Side-chain changes in a minibinder designed against a resolvase helix-turn-helix domain protein

The starting design was a 63-residue minibinder with three helices, a long acidic loop and a short strand, set against a resolvase helix-turn-helix domain protein from Candidatus Moranbacteria. All structures were generated by computer, and effects on binding were predicted from those models rather than measured.

Target sequence: MAKFKEKIKAINLRKEGLSIKEISKILGVSKSSASVWCSDVELSKKQIQKLHERMVMGGYVGRLKGANIQRKLKQERISFYNKQGKKEIEHLQKRELFIAGLALYWGEGGKRDSRARFYNSDHLIIAFIMRWFREILGVSDDRFIMYVTINQSHKERLSDIIEYWSKITKISTEQFRRPILIKSKNKKVYENHSRHYGTLCVSISRSSKLFYQIKGWLIALGESV

Starting design: MIDEEAFERWLYGEDDDDEDDEEVIFDPDDPVDQEYEDFAKEEYGLEGGELYAAIRFLKRNQQ

The two are predicted to dock like this:
Amino acid sequence: MAKFKEKIKAINLRKEGLSIKEISKILGVSKSSASVWCSDVELSKKQIQKLHERMVMGGYVGRLKGANIQRKLKQERISFYNKQGKKEIEHLQKRELFIAGLALYWGEGGKRDSRARFYNSDHLIIAFIMRWFREILGVSDDRFIMYVTINQSHKERLSDIIEYWSKITKISTEQFRRPILIKSKNKKVYENHSRHYGTLCVSISRSSKLFYQIKGWLIALGESV
Amino acid sequence: MIDEEAFERWLYGEDDDDEDDEEVIFDPDDPVDQEYEDFAKEEYGLEGGELYAAIRFLKRNQQ
């Protein structure tokens, strides 16, 4: 009933040559409602030409606004799913932490030597594996030996890089060894955030038994599926 | 000449001691460093951080 009056107004405005966007704004109705209501209205050649002229100018401005709108919508989507993920994960139980850390070690851990080592450039992954080593494997802090692999161009920042990883892992900078440096030529273009601090190696001293224990768990995990 | 036995002792041996404490520079355009990279990749399937640790060992033990 109330929308019937708006429908009549929308049809009349369309007959006058207004765009669906203009009609929606004037009447305070959705573009989809205005589009449906006006679907059978035919415009003259002059009206179509005038709408195209306005649309060409508005299209240029609209493309700039559309890009900004898409960036904002992406940011809102990211924020929404970050909040939802936090709510759904909550706090890991001990067995959940054990299996998750084991799977993570399977992907990023040293499997080809008799020492427990873990390599990653993502601080969230490093923080996670440190929790796993401490809480599940019972590794005391004095057993961690750290070093970074960095692009040689970052050598003057080595002290800052070590301090960064020391804060993430809560391991004293005195337990860090000298770095591996890589000369940067012909390397692929990647997202640069992880390369600001390089790759951390988390090595565990006196860890041959621990390595074989992890190896046995990985074999069992692979066979369980 | 790469000492494969020493490399396998480093890679597979039980080592309860500390990690190596030597700075190493890997140059992907240096033919010797390329040989170490290829050896570690092709014969042992090493990648990522393990690859660079292997190259560090090989460079340290060049004699």

The binder's strand, residues 24 to 27, paired with the target's backbone from P179 to K183. The acidic loop ran past R117 and R177, the first helix met the target's loop from R112 to R115, and the third helix lay against Y119, Y147 and I180. Throughout, residues numbered above 100 belong to the target and the rest to the binder. Each mutant was made from, and compared with, the best design so far, termed the reference.

The first mutant was E19H/L46V. In the acidic loop, E19 had formed a salt bridge with R117, hydrogen-bonded to S203 and rested on I145 and Y147, while L46 lay against R112. The pair was predicted to harm binding greatly, and the starting design remained the reference. No reliable binding mode emerged. Either the lost charge or the shorter side chain beside R112 could have been responsible.

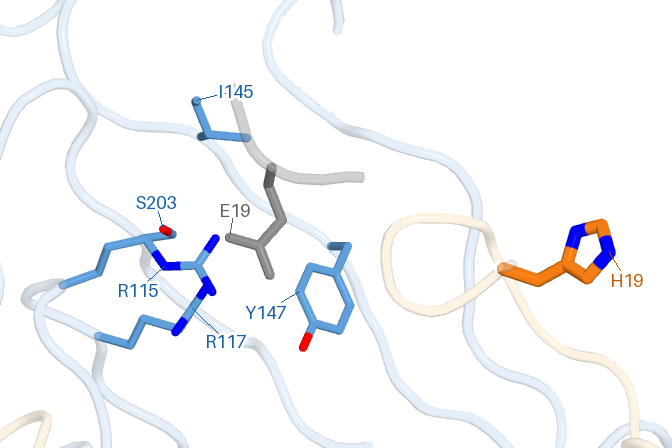
E19H superposed on the reference pose near R117, Y147 and S203, with the old side chain in gray, the new one in orange and target residues in blue. In every panel, a dashed line is a polar contact in that particular model; the text follows the consensus of the predictions, so the two can differ.

L11K/L46Y replaced two leucines that touched R112, one in the first helix and one in the loop before the third. Modelled with the target, this mutant appeared the stronger binder and became the reference. K11 hydrogen-bonded to the backbone of R112 and S114, and Y46 both packed on R112 and bonded to its backbone. W10 also settled against D113 and R115. Side chains with polar tips may suit this exposed loop better than leucine, although the two contributions could not be separated.

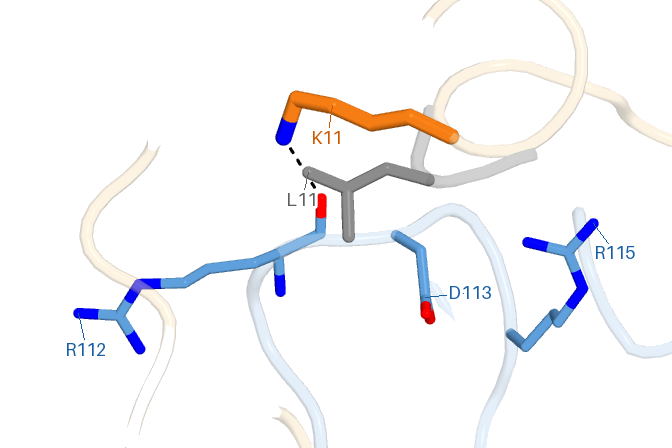
L11K beside R112, D113 and R115.

P28N altered the proline just beyond the strand, which had rested on K183. Computationally, it bound comparably to the reference and was not retained. Unlike proline, asparagine has a backbone NH, and N28 hydrogen-bonded to the backbone of K183 and touched S184. Y46 meanwhile lost its bond to R112, which may have offset the gain.

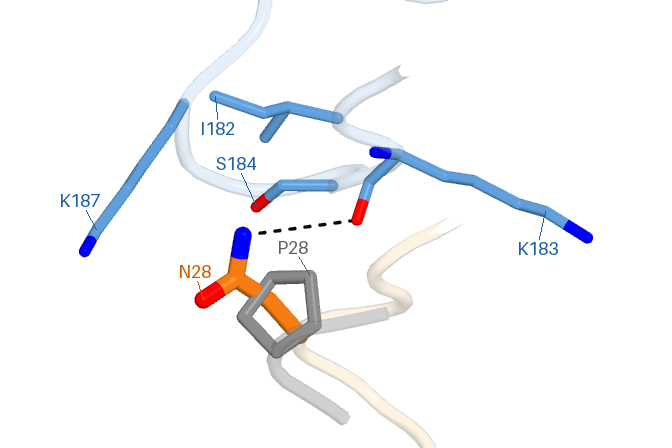
P28N with I182, K183 and S184.

E50P lay in the third helix. In the reference, E50 packed on G110, R112 and Y119, hydrogen-bonded to the backbone of K111 and R112, and formed a salt bridge with R112, despite the nearby negative charge of D113. The change was predicted to be severely damaging, leaving no dependable pose. Proline cannot reproduce the carboxylate's interactions with that loop and may also have distorted the helix.

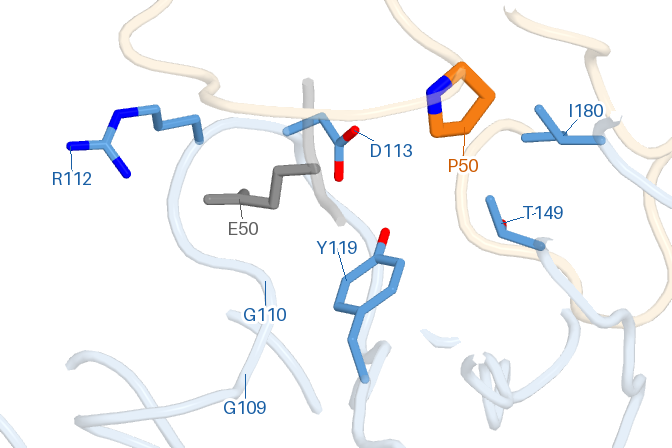
E50P superposed on the reference pose near G110, R112 and Y119.

K11T/E14K changed the lysine bonded to the backbone of R112 and S114, together with a loop glutamate that lay on S208. The modelled complex suggested a weaker binder. T11 only grazed the target, K14 found no lasting partner, and the Y46 hydrogen bond and an E47 salt bridge to R112 were lost. Threonine was perhaps too short, and a positive charge at position 14 may have been unwelcome near so basic a surface.

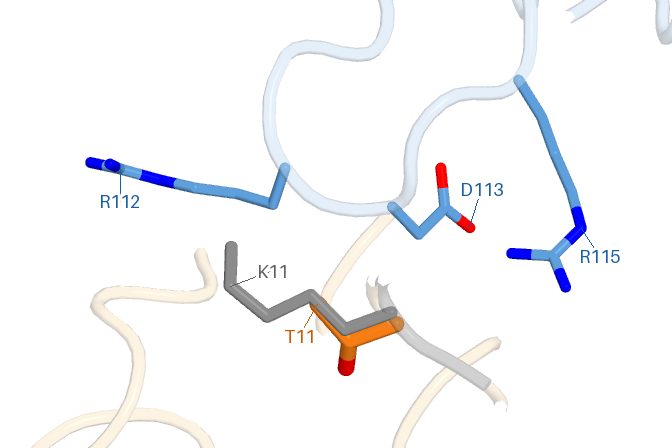
K11T beside R112, D113 and R115.

E14T/F26H revisited the S208 contact and changed the strand residue whose backbone paired with L181 and K183. In the calculations, this mutant bound less favorably than the reference. H26 preserved the pairing, while T14 made no persistent contact and D15 engaged R206 and S208. These contacts did not clearly explain the decline.

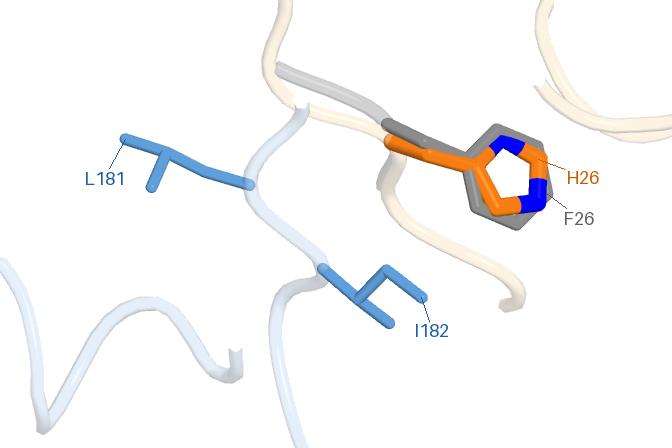
F26H next to L181 and I182.

D17P/D18E/E19V/R56E involved three loop acids and an arginine in the third helix. D17 had formed a salt bridge with R115, D18 and E19 had done so with R117, and R56 had packed on Y147 and I180, close to the like charge of R117. The combination was predicted to weaken binding. All three salt bridges disappeared: P17 scarcely reached the arginines, E18 had no stable contact, and V19 touched only R177. E56 kept I180 but not Y147. Any relief of repulsion at position 56 was apparently outweighed by these losses.

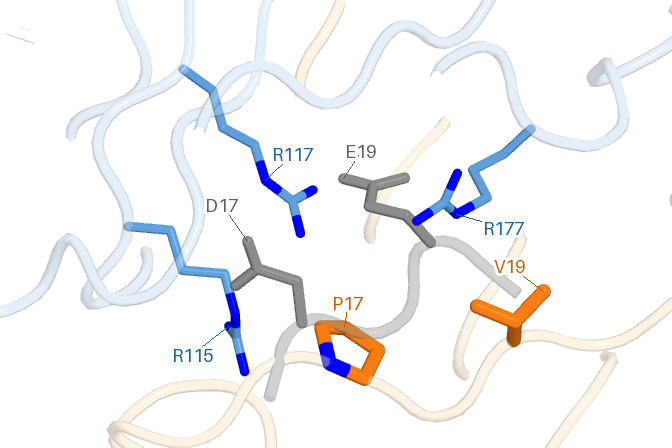
E19V and D17P near R115, R117 and R177, with the reference superposed on the mutant's pose.

K11R/D21Y/Y44R/E50M altered K11 and E50, both bonded to the R112 loop, along with Y44, which only brushed R112, and D21, which lay on R177 and formed a salt bridge with R178. Modelled in complex, it seemed a far poorer binder and had no well-defined pose. Removing two acids and adding an arginine probably suited the basic site badly, though no single change could be blamed.

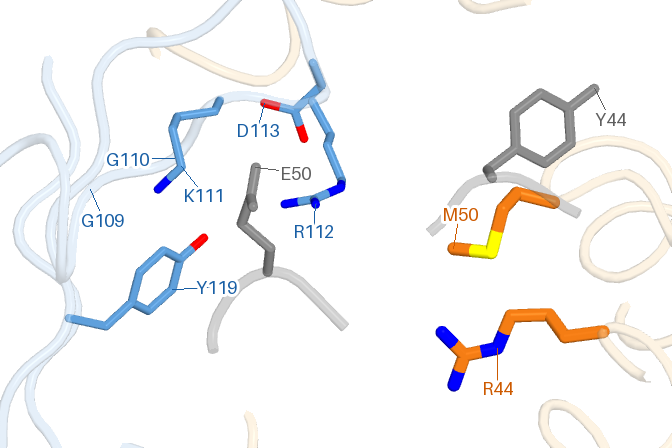
E50M and Y44R superposed on the reference pose near G110, K111, R112 and Y119.

E14Q/E22G/E23Q/E50H replaced four glutamates. E14 had touched S208, E22 had grazed R178, E23 had formed a salt bridge with K155 while packing on R178 and L181, and E50 had held the R112 loop. Computed binding fell far below that of the reference, and the binder could not be placed with confidence. As in the other substitutions at position 50, the carboxylate was gone, although the wider loss of charge could also have mattered.

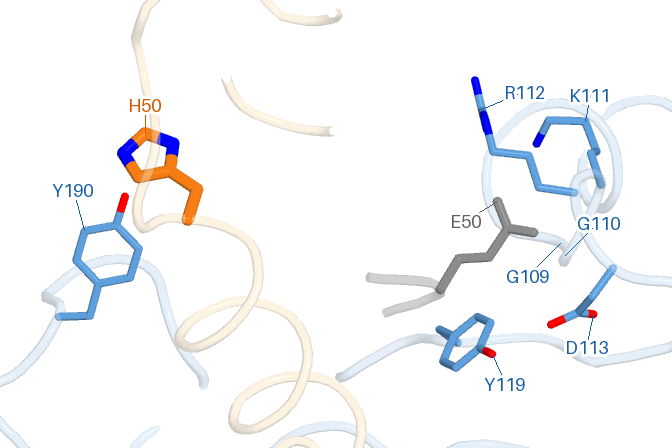
E50H superposed on the reference pose near K111, R112 and Y119.

E19T/D21Q/E22F/R56Q changed the loop acids facing R117, R177 and R178, and the arginine lying on Y147 and I180. The predicted effect was a large loss of binding, with no trustworthy arrangement of the complex. A plausible reading is that the loop no longer complemented the target's arginines.

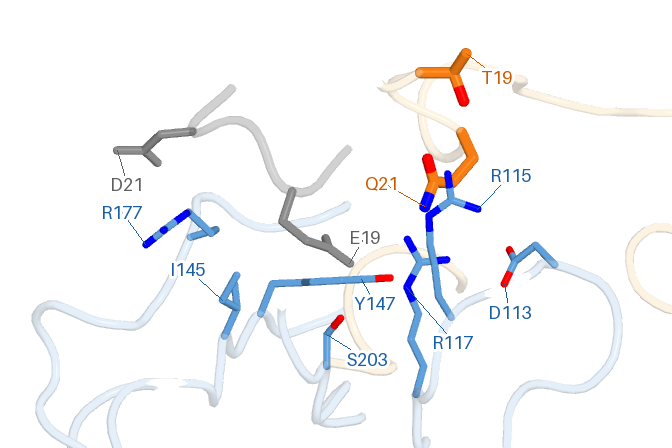
E19T and D21Q superposed on the reference pose near R117, Y147 and R177.

E19W/Y46Q/A53Y/R56V altered the contacts of E19 with R117 and S203, of Y46 with R112, and of R56 with Y147 and I180. It also enlarged A53, in the third helix, which barely reached R117, Y119, Y147 and I180. In the model this appeared a much weaker binder, lacking a convincing pose. Two large rings may have crowded the surface around Y147, but the loss of the original side chains was an equally possible cause.

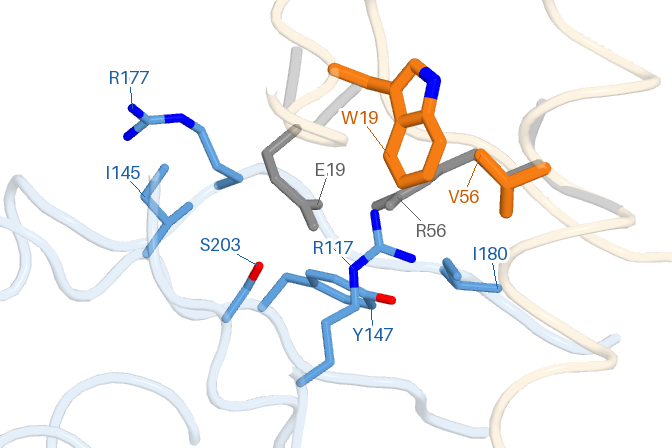
E19W and R56V superposed on the reference pose near R117, Y147 and I180.

E23I/Y46F replaced the glutamate paired with K155 and removed the tyrosine hydroxyl near the backbone of R112. Computationally, the mutant bound about as well as the reference, which was kept. I23 packed on R178, P179 and L181, and F46 stayed against R112 without the hydrogen bond. E19 switched to a salt bridge with R177 as D17 took over R117. Neither the K155 bridge nor the hydroxyl therefore seemed essential, perhaps because packing and the rearranged loop compensated.

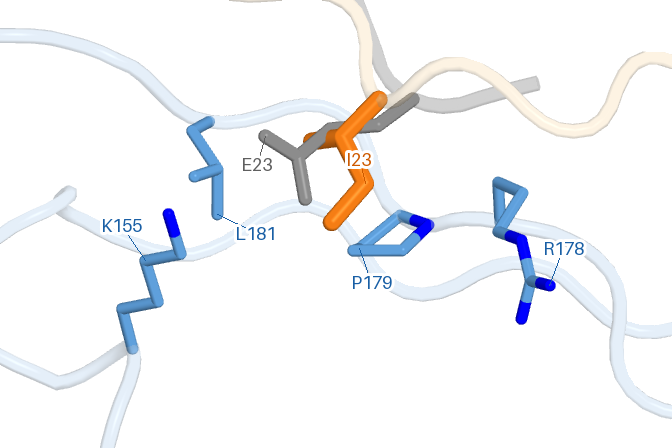
E23I among K155, R178, P179 and L181.

A53M lengthened the alanine that faced Y119 and Y147 with little contact. This change was predicted to help binding and was carried forward. M53 packed on Y119, Y147 and C201, suggesting that a flexible, nonpolar side chain filled space that alanine had left empty. The acidic loop shifted as well: D17 replaced E19 as the salt-bridge partner of R117, and D18 and D20 bonded to R177 and R178, respectively.

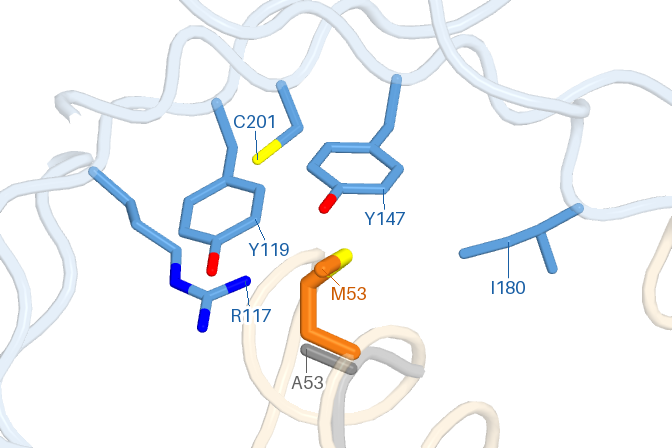
A53M among Y119, Y147 and C201.

D27E/D29I changed the strand aspartate that formed a salt bridge with K183 and a loop aspartate that grazed K185. The modelled mutant was seemingly a weaker binder. E27 still touched K183 but lost the bridge, and I29 packed on K185. The longer acid may have positioned its charge poorly, while isoleucine offered no charge to match the second lysine.

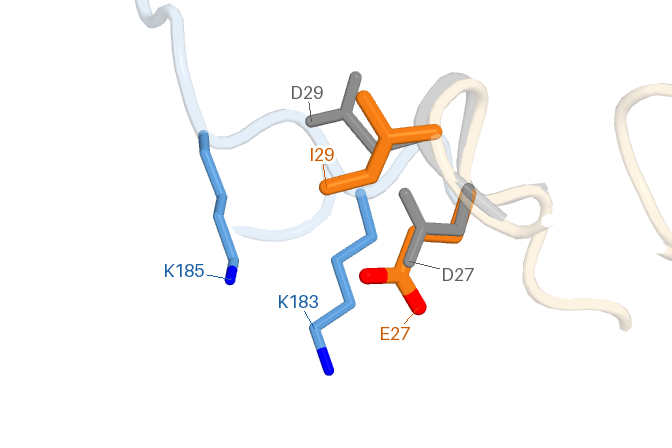
D27E and D29I with K183 and K185.

D20Q/F26Q replaced a loop aspartate bonded to the backbone of R178 and the phenylalanine of the paired strand. Its computed binding compared unfavorably with the reference. Q20 had no consistent contact, whereas Q26 maintained the pairing and touched I180 and I182. Because both mutants with a polar residue at position 26 declined with the pairing intact, a hydrophobic side chain may be preferred beside these isoleucines, though neither tested it alone.

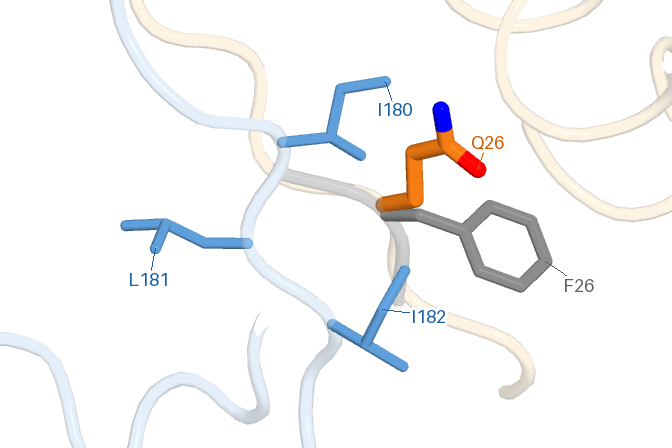
F26Q beside I180, L181 and I182.

D15I/D18E/I25V/P28V spanned the acidic loop and the strand. The backbones of D15 and D18 had bonded to R115 and R177, respectively, while I25 lay on L181 and P28 on K183. The set was predicted to strengthen binding and became the reference. I15 and E18 kept those bonds, and E18 also reached I145, S205 and the backbone of R206 as D16 withdrew. V25 touched both L181 and K183, and V28 extended the backbone pairing and met S184. Longer reach and fuller pairing may both have helped, but D18E had earlier appeared in a poorer mutant, and similar pairing by N28 had brought no net gain.

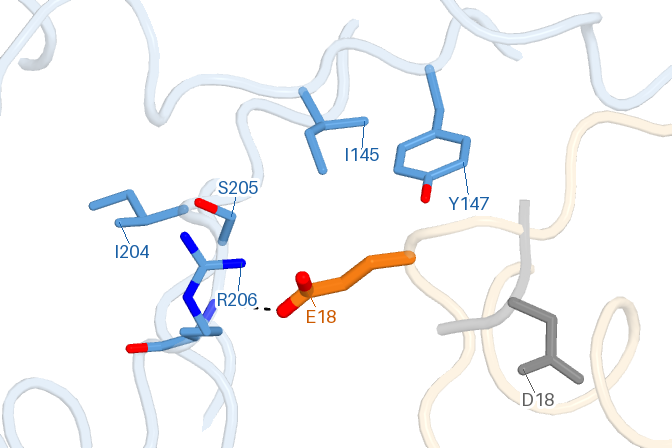
D18E near I145, S205 and R206, with the preceding design superposed on the mutant's pose.

V25P changed the strand valine that rested on L181 and K183. Modelled with the target, it seemed to bind less well. P25 only brushed L181, and the D27 salt bridge to K183 was lost. Proline's constrained backbone probably fitted the strand less well than either valine or isoleucine.

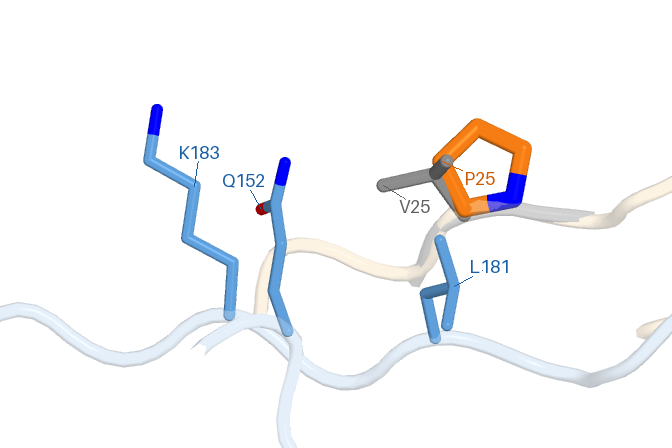
V25P near Q152, L181 and K183.

D16N/Y52I altered a loop aspartate that now had no steady contact and a third-helix tyrosine lying on T149 and I182. Computationally, the mutant bound more favorably than the reference and replaced it. N16 remained unengaged, I52 packed on I180, F26 came to rest on I182, and E22 gained a salt bridge with R178. The smaller side chain at position 52 may have let the helix and strand settle on the two isoleucines, although a contribution from D16N could not be excluded.

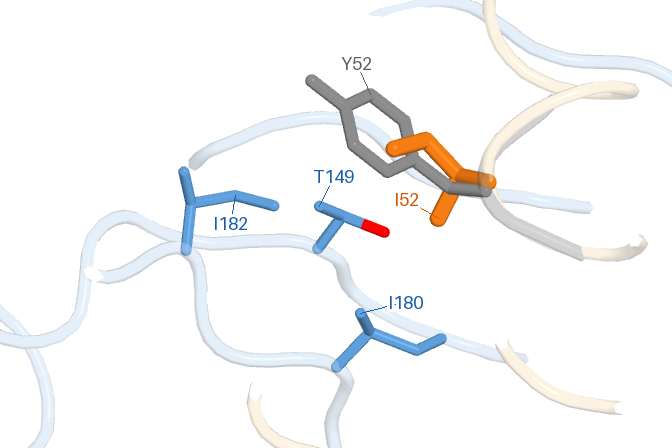
Y52I with T149, I180 and I182.

This last mutant was the best design overall. It carried L11K/D15I/D16N/D18E/I25V/P28V/L46Y/Y52I/A53M, had a confidently modelled interface, and was predicted to bind far better than the starting design.

Final design: MIDEEAFERWKYGEINDEEDDEEVVFDVDDPVDQEYEDFAKEEYGYEGGELIMAIRFLKRNQQ

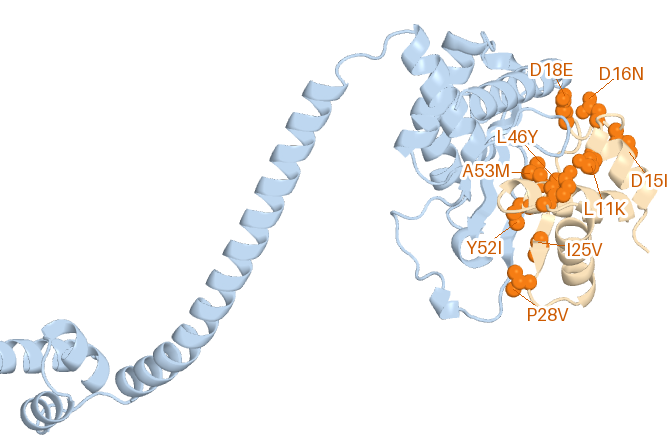
The whole final complex, with the target in pale blue, the binder in pale orange and side chains that differ from the start as orange spheres.

Taken together, the predictions favored a binder that paired a strand with target residues P179 to K183, with a branched nonpolar residue at position 25, phenylalanine at 26 and aspartate at 27 facing K183. They favored nonpolar packing from the third helix, most clearly methionine at 53 against Y119, Y147 and C201, and more tentatively isoleucine at 52 and a retained R56 against I180. The R112 loop was best served by glutamate at 50, lysine at 11 and an aromatic residue at 46, with W10 alongside. Acids at 17, 18, 21 and 22 complemented the region around R115, R117, R177 and R178, although individual pairings shifted between models. The predictions argued against proline at 25 or 50 and, on evidence from combined changes only, against other replacements of E50, replacement of E19, polar residues at 26 and the removal of several acids facing this basic surface.